Side-chain preferences of a minibinder against Arabidopsis pyridoxal reductase

The surface that the binder covered on chloroplastic pyridoxal reductase (PLR1) from Arabidopsis thaliana consisted mostly of loops, rich in aromatic and aliphatic side chains, together with two strand residues and a largely hydrophobic helical patch. The 93-residue minibinder met it mainly through two helices and its fourth strand. All structures and changes in binding described here came from prediction, not from measurement.

Target sequence: CSNNTSNITTFKPLKLPLFWPWQKVKMGPLSVSPMGFGTWAWGNQLLWGYQTSMDDQLQQAFELALENGINLFDTADSYGTGRLNGQSERLLGKFIKESQGLKGKQNEVVVATKFAAYPWRLTSGQFVNACRASLDRLQIDQLGIGQLHWSTASYAPLQELVLWDGLVQMYEKGLVRAVGVSNYGPQQLVKIHDYLKTRGVPLCSAQVQFSLLSMGKEQLEIKSICDELGIRLISYSPLGLGMLTGKYSSSKLPTGPRSLLFRQILPGLEPLLLALSEIAKKRGKTMPQVAINWCICKGTVPIPGIKSVRHVEDNLGALGWKLTNDEQLQLEYAAKESPKSMIQNIFQTR

Starting binder sequence: MKIRVEIRVESDDPEVLRYIALLIKWLVEEISKKYGVKVEVEIEERDGELRIRVEIEGDNPEALEKALMELLFRIMYLALELGAEVEIRIERE

Backbone model:
């Protein structure tokens, strides 16, 4: 007689989480994982080599992030080139809808998207319609965070007021749970915060380039303002487009246009890369994990990109531990001694 | 000293291409002022493509390199933010 022992197989071993629930961070009314993931590579053929044949692996990487407690995913309505315009949002929506682990719980994922400040978006109604188009591509009824992608203050300040009114309307209509901005410098960040406050709308997040390669005076001022005003800073490019990974050198450059930047910046980064390598070896971690952990230790929420299952596996290792204060100071001193750093996005204001 | 930069930008949306052209013209003028270099730009638009030729000229090699670095960084982030394909070629004399 065959003995059926399948009852043993219904009992799964206990898995320890990468981070505990009390390690989630507040972002206005939202509770988000201490790290999120960015989807800017989804539909970007030149910089990141996206092809539609990669979609199954991207879906597996998305599921891996979810299984490990990540609930923040950042996208934008401008992500995707040519016929792939909006592809980043469509893929994210597809993966959320198809996820078996989220069945009945799709609203527990915090979707953050960004609405481009295109010059043809000239009324608040047009900006609200951009939000509705994003919701349609994502196949969801409400965003976690709706973000103005950049300020128009430098060239179209009257347009900017219209876009701010659009954010107010998105919030009042319940299209977004929270409102944020991206690429706002210190002065403009205070201005939008005050504008929204007088209209009963909290500014919950600000997203800028922030990393060991992007922590200069202006970026630190933005961080300080965020702390003072209760705005959560989201750090994009936490690995400096790959410069902090330890994978490249003057004799081993990435393909494509990044090689031009790496050739100019990498030779000056030796003190920082050495400090990263030494700490990584000491802690049994990778250099990317140390660099991302540093962002978390500064109180920001980093959003490294999703490119493959392997990259997500590595980035998840940034969770569950903290750099000591001495290790953080060591990295910061090494970063300040490096003669070159990342240049800010064209759209970052004063 | 001269540095020539050729930039190709592709998009199916002609409004995005025109917007990129405006932003690059603005960027080039800001770089010229900031680093004290002479910058000339020519832009051709053709069937979903911009061809942009930039010449950066000056007497200070450090200023020329800083100007080139800023141009490259800002164009790459511009292409990322606007969902445009970009190729860049650099020719030094």

In the starting model, the binder's first helix lay against target Y118, P119 and W120. Its second helix brought Y77 to target Q209 and S237, and E81 to target H149, N183 and N345, while its fourth strand touched target L46 and L260. Each candidate was made from the running best, initially this design, and compared with it.

The first candidate, L23I+M69E, was predicted to leave binding about the same. Isoleucine met target F347 as leucine had. On the second helix, E69 kept methionine's contacts with target Q264 and I265 and added a salt bridge to target K340, but the candidate was not retained.

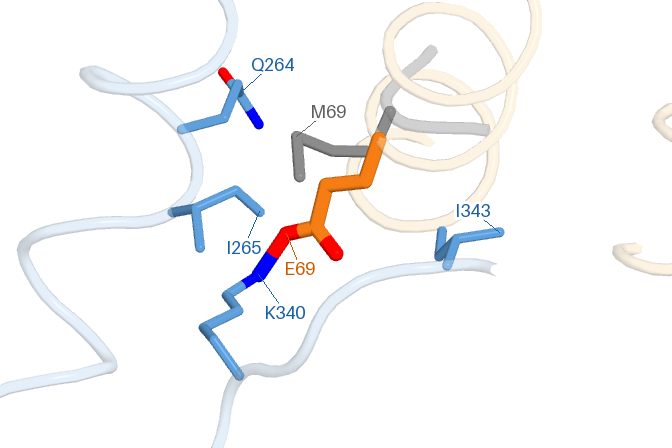
M69E beside target Q264, I265 and K340, with the old side chain in gray, the new one in orange and target residues in blue. Dashes in these pictures mark polar contacts in a single prediction; the text counts only contacts that most of the models share.

M69E+L72M also made no appreciable difference to predicted binding. The salt bridge formed again, but E69 lost target Q264, and M72 touched target L260 without reaching L261 as leucine had. The starting design remained the running best.

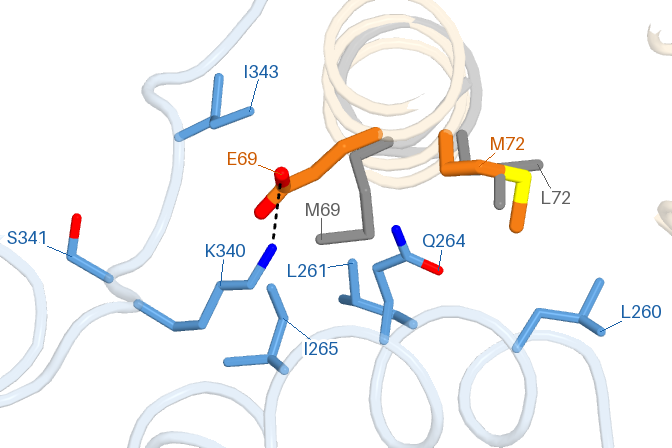
M69E+L72M with target L260, L261, I265 and K340.

K66L+M69E was predicted to be harmless but no help, and was set aside. Binder K66 had no steady target contact, and leucine only grazed target K340. E69 again paired with that lysine, a bridge whose value may have been offset by the cost of removing water from two charges.

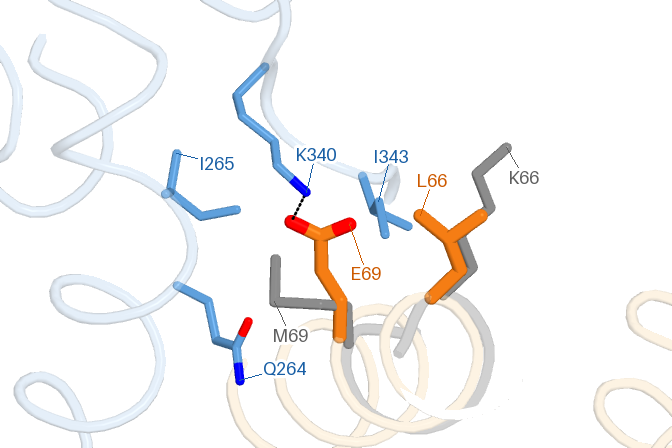
K66L+M69E near target Q264, I265 and K340.

The candidate carrying M69E+Y77W was predicted to bind better and became the running best. Tryptophan stayed against target Q209, Y236 and N345, lost target W40, and exchanged tyrosine's hydrogen bonds to target Q209 and S237 for one to the backbone of target I343. E69 bridged to target K340 and touched I343. The earlier neutral results with M69E pointed toward the indole, although it was not tested alone.

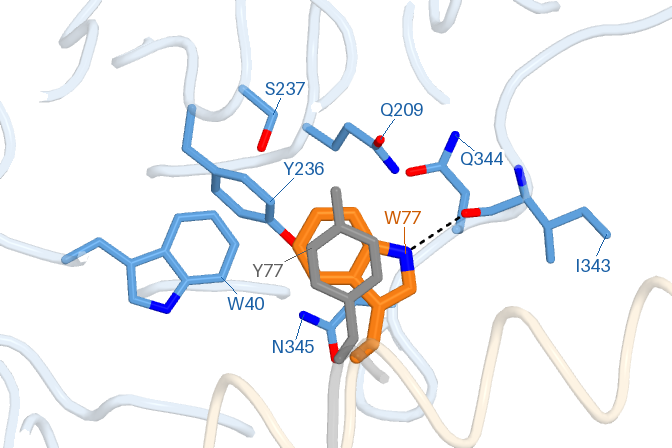
Y77W among target Q209, Y236, S237, I343 and N345.

W77Y+E81Q was predicted to be probably harmful and was dropped. Tyrosine recovered its two hydrogen bonds, whereas Q81 kept the bond to target N345 but lost those to target H149 and N183. An amide replaces one accepting oxygen with a donor and removes the charge, which may have suited this polar cluster less well.

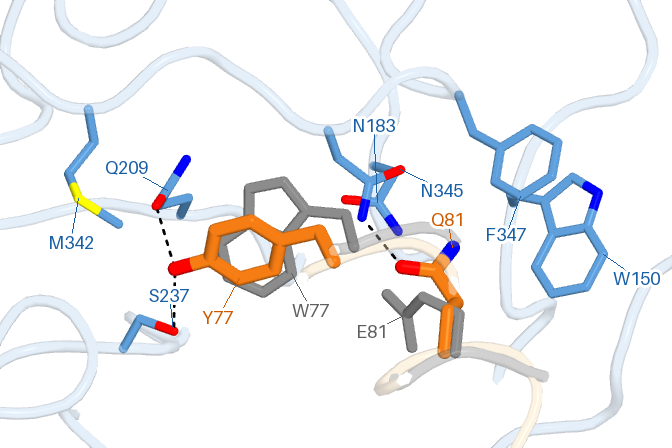
W77Y+E81Q with target N183, Q209, S237 and N345.

With W77Y+L78M, predicted binding hardly moved, and the running best stood. Y77 regained its hydrogen bonds and added contacts with target W40, L241 and M342, while M78 held target I346 but lost F347. Unless the two mutations offset each other, tyrosine was about as suitable as tryptophan.

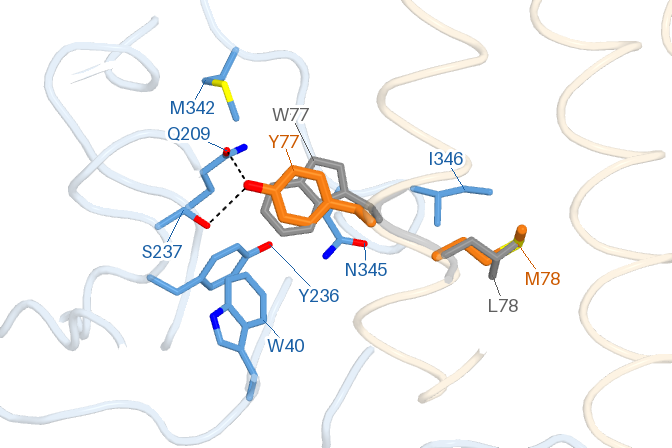
W77Y+L78M beside target W40, Q209, M342 and I346.

W77Y+L80W probably impaired binding in the prediction and was not kept. W80 reached the same target residues as leucine, W40 and L47, while Y77 made its usual hydrogen bonds but no longer lay against target Y236 or N345. A bulky ring one helical turn away may have disturbed the seating of the tyrosine.

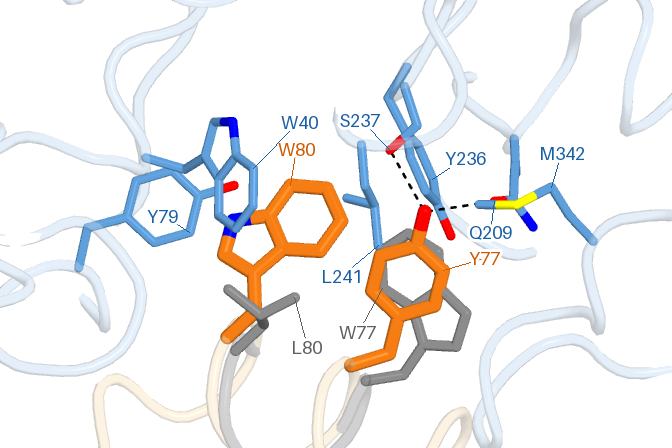
W77Y+L80W with target W40, Q209, Y236 and L241.

V16L+M76L was predicted to improve binding, and both mutations entered the running best. On the first helix, L16 touched target Y118 and W120 just as valine had. On the second, L76 kept target P257 and L261 and added L47. Better filling of this hydrophobic site was a possible explanation, but the two contributions were not separated.

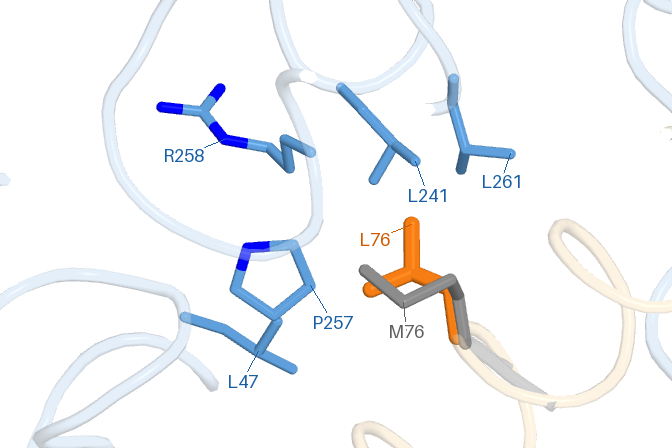
M76L among target L47, P257 and L261.

Y19N+L23E+W77Q+L80N was predicted to bind far worse and was discarded. The binder could not be placed reliably, so its new contacts were uninterpretable. Previously, Y19 had hydrogen-bonded to target W150 and Y155, L23 had covered target F347, and W77 and L80 had shared target W40. Polar replacements presumably removed much of the hydrophobic contact from both helices at once.

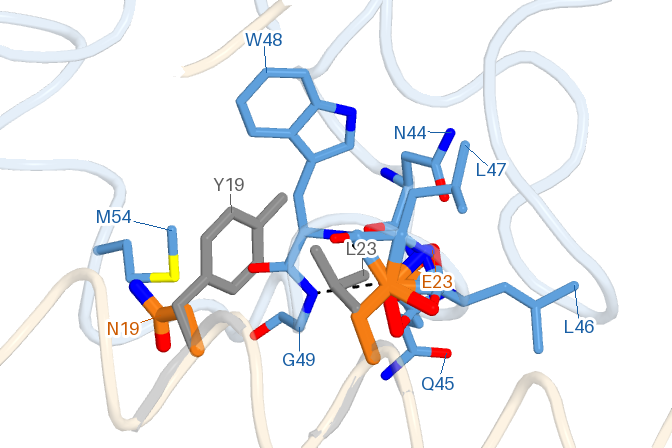
Y19N+L23E, with the old binder laid onto the new pose, near target Q45, L46, L47 and W48.

For L16V+L76M+W77F, the prediction was probably weaker binding, and the running best was unchanged. V16 and M76 touched the same target residues as the leucines. F77, whose side chain has no polar group, lost the hydrogen bond to target I343 and the contacts with target W40 and Y236, though it gained M342. Those losses may have mattered, but the candidate also undid a previously favorable pair.

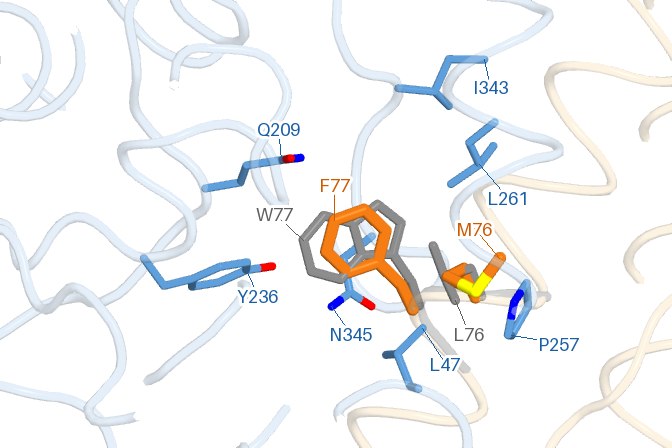
L76M+W77F with target L47, Q209, Y236 and I343.

L16V+E70M+L76M+W77Y was predicted to bind better and became the running best. Positions 16 and 76 kept their partners, and Y77 traded the bond to target I343 for bonds to target Q209 and S237, also reaching L241 and M342. M70 lay against target I343 as glutamate had, plausibly a better match for that aliphatic side chain. The design now differed from the start only by M69E+E70M.

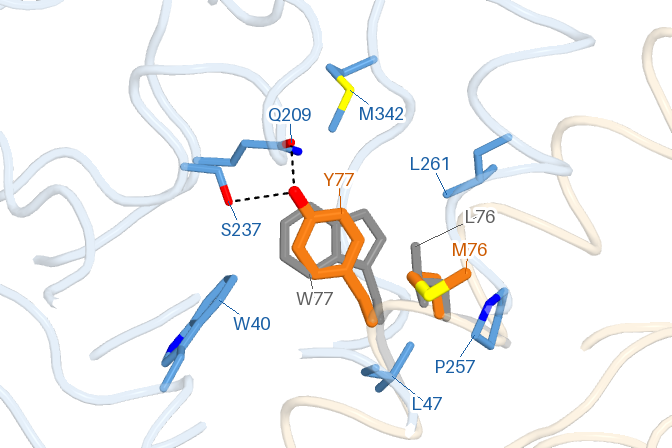
L76M+W77Y among target W40, Q209, S237, P257 and M342.

The single mutation M70A was predicted to impair binding slightly. Alanine scarcely reached target I343, which suggested a modest contribution from the longer nonpolar side chain. Methionine was retained.

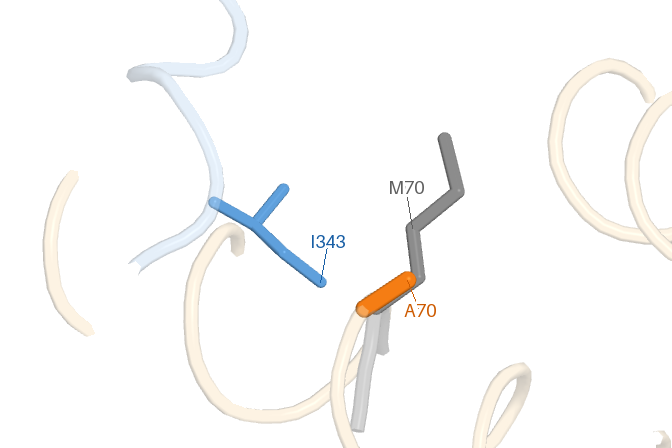
M70A next to target I343.

M70E+I88F was predicted to bind worse and was rejected. On the fourth strand, F88 added target P257 to the existing contact with L260, and E70 still touched target I343. The contacts alone did not explain the decline; a charge returned to a nonpolar neighbor, or an oversized ring, could have been responsible.

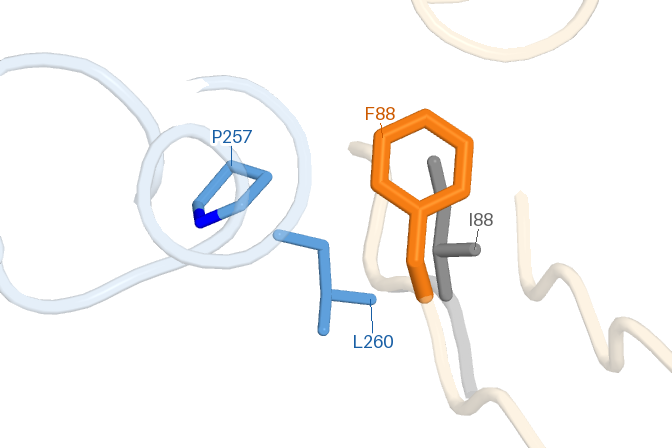
I88F beside target P257 and L260.

M76L+A84S+E85D had a neutral predicted effect and was not carried forward. L76 lost target L47, and loop residue 84 remained marginal to the interface. The shorter D85 gave up target Q45 but preserved hydrogen bonds to target T81 and the L46 backbone, so either acid appeared able to serve there.

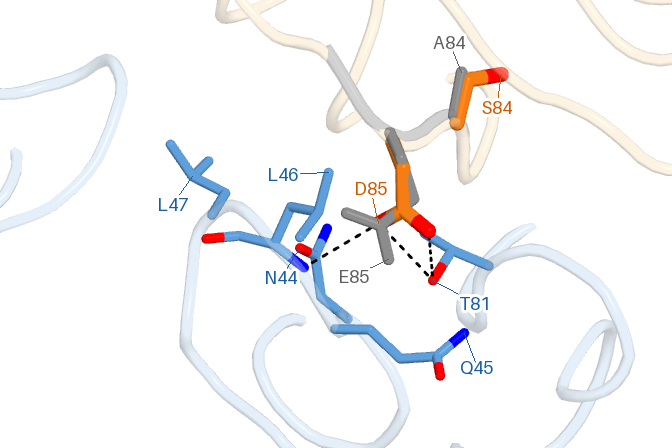
A84S+E85D with target Q45, L46 and T81.

R74K+M76L+E85D was predicted to be slightly helpful, and all three mutations passed into the running best. Like arginine, K74 hydrogen-bonded to the backbone of target Q344 and rested on I346. L76 and D85 behaved as in the preceding candidate. None of the three gained a partner, leaving the small advantage unexplained by contacts.

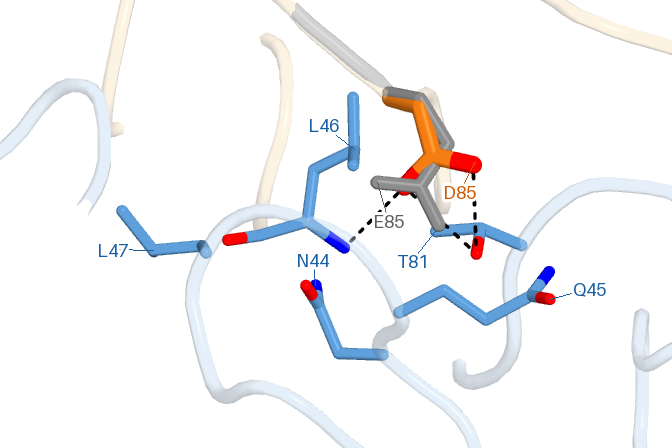
E85D near target Q45, L46 and T81.

L78V was predicted to be harmless, without any gain, and leucine stayed. Valine held target I346 but lost F347, and the binder's first helix shed contacts with target Y118 and W150. Position 78 thus seemed to tolerate nonpolar side chains of different sizes.

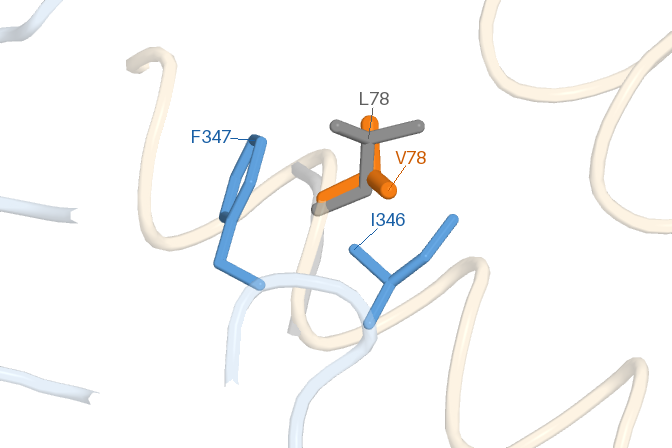
L78V beside target I346 and F347.

Y19F+L27M+K74R left predicted binding essentially unchanged and was not adopted. F19 lost the hydrogen bonds to target W150 and Y155 but lay against both rings and reached target F347, suggesting that aromatic contact could stand in for the hydroxyl. M27 and R74 kept the partners of the residues they replaced.

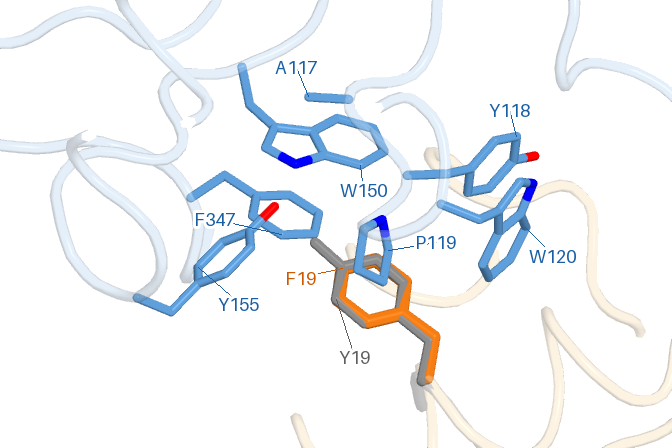
Y19F among target Y118, P119, W150, Y155 and F347.

V86I was predicted to bind about as well as the running best, which it did not replace. Both side chains met target P257 from the fourth strand, and the extra carbon found no new partner.

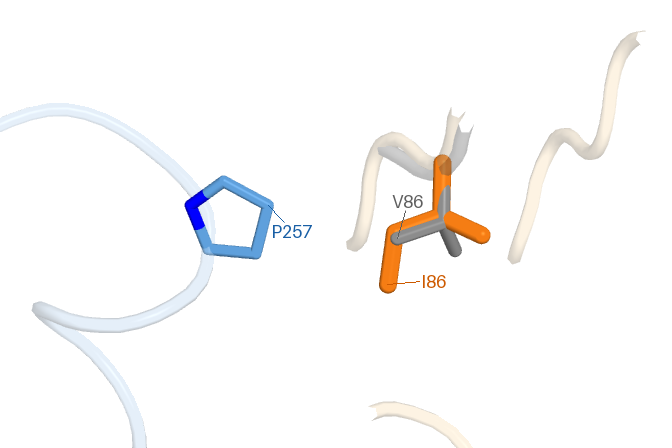
V86I next to target P257.

The best design overall was therefore the fifteenth candidate, which differed from the start by M69E+E70M+R74K+M76L+E85D. It was predicted to bind far better than the starting design, with a confidently modelled interface.

Final binder sequence: MKIRVEIRVESDDPEVLRYIALLIKWLVEEISKKYGVKVEVEIEERDGELRIRVEIEGDNPEALEKALEMLLFKILYLALELGADVEIRIERE

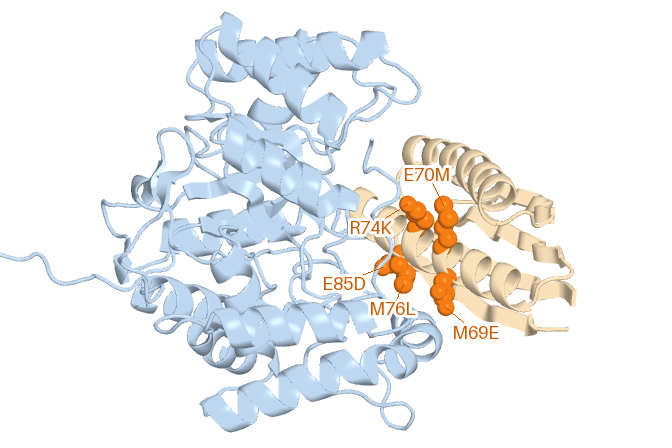
The final complex, with the target in pale blue, the binder in pale orange and side chains that differ from the start as orange spheres.

Taken together, the predictions favored an interface carried by the binder's second helix. Position 77 was best served by an aromatic side chain able to hydrogen-bond, tyrosine or tryptophan, against target Q209 and Y236. Glutamate appeared preferable at 81, facing target H149, N183 and N345, and leucine at 80, against target W40 and L47. Methionine was modestly favored over alanine at 70, although its contact with target I343 was not steady in the final model. On the first helix, an aromatic residue at 19 and an aliphatic one at 23 matched the target's aromatic loops.

Around these positions the predictions allowed leucine or methionine at 76, several nonpolar residues at 78, lysine or arginine at 74 and either acid at 85. E69 consistently paired with target K340, though without a demonstrated benefit of its own. The predictions weighed most heavily against making 19, 23, 77 and 80 polar together, and plainly against combining glutamate at 70 with phenylalanine at 88. More tentatively, since each came with other mutations, they disfavored phenylalanine at 77, tryptophan at 80 and glutamine at 81.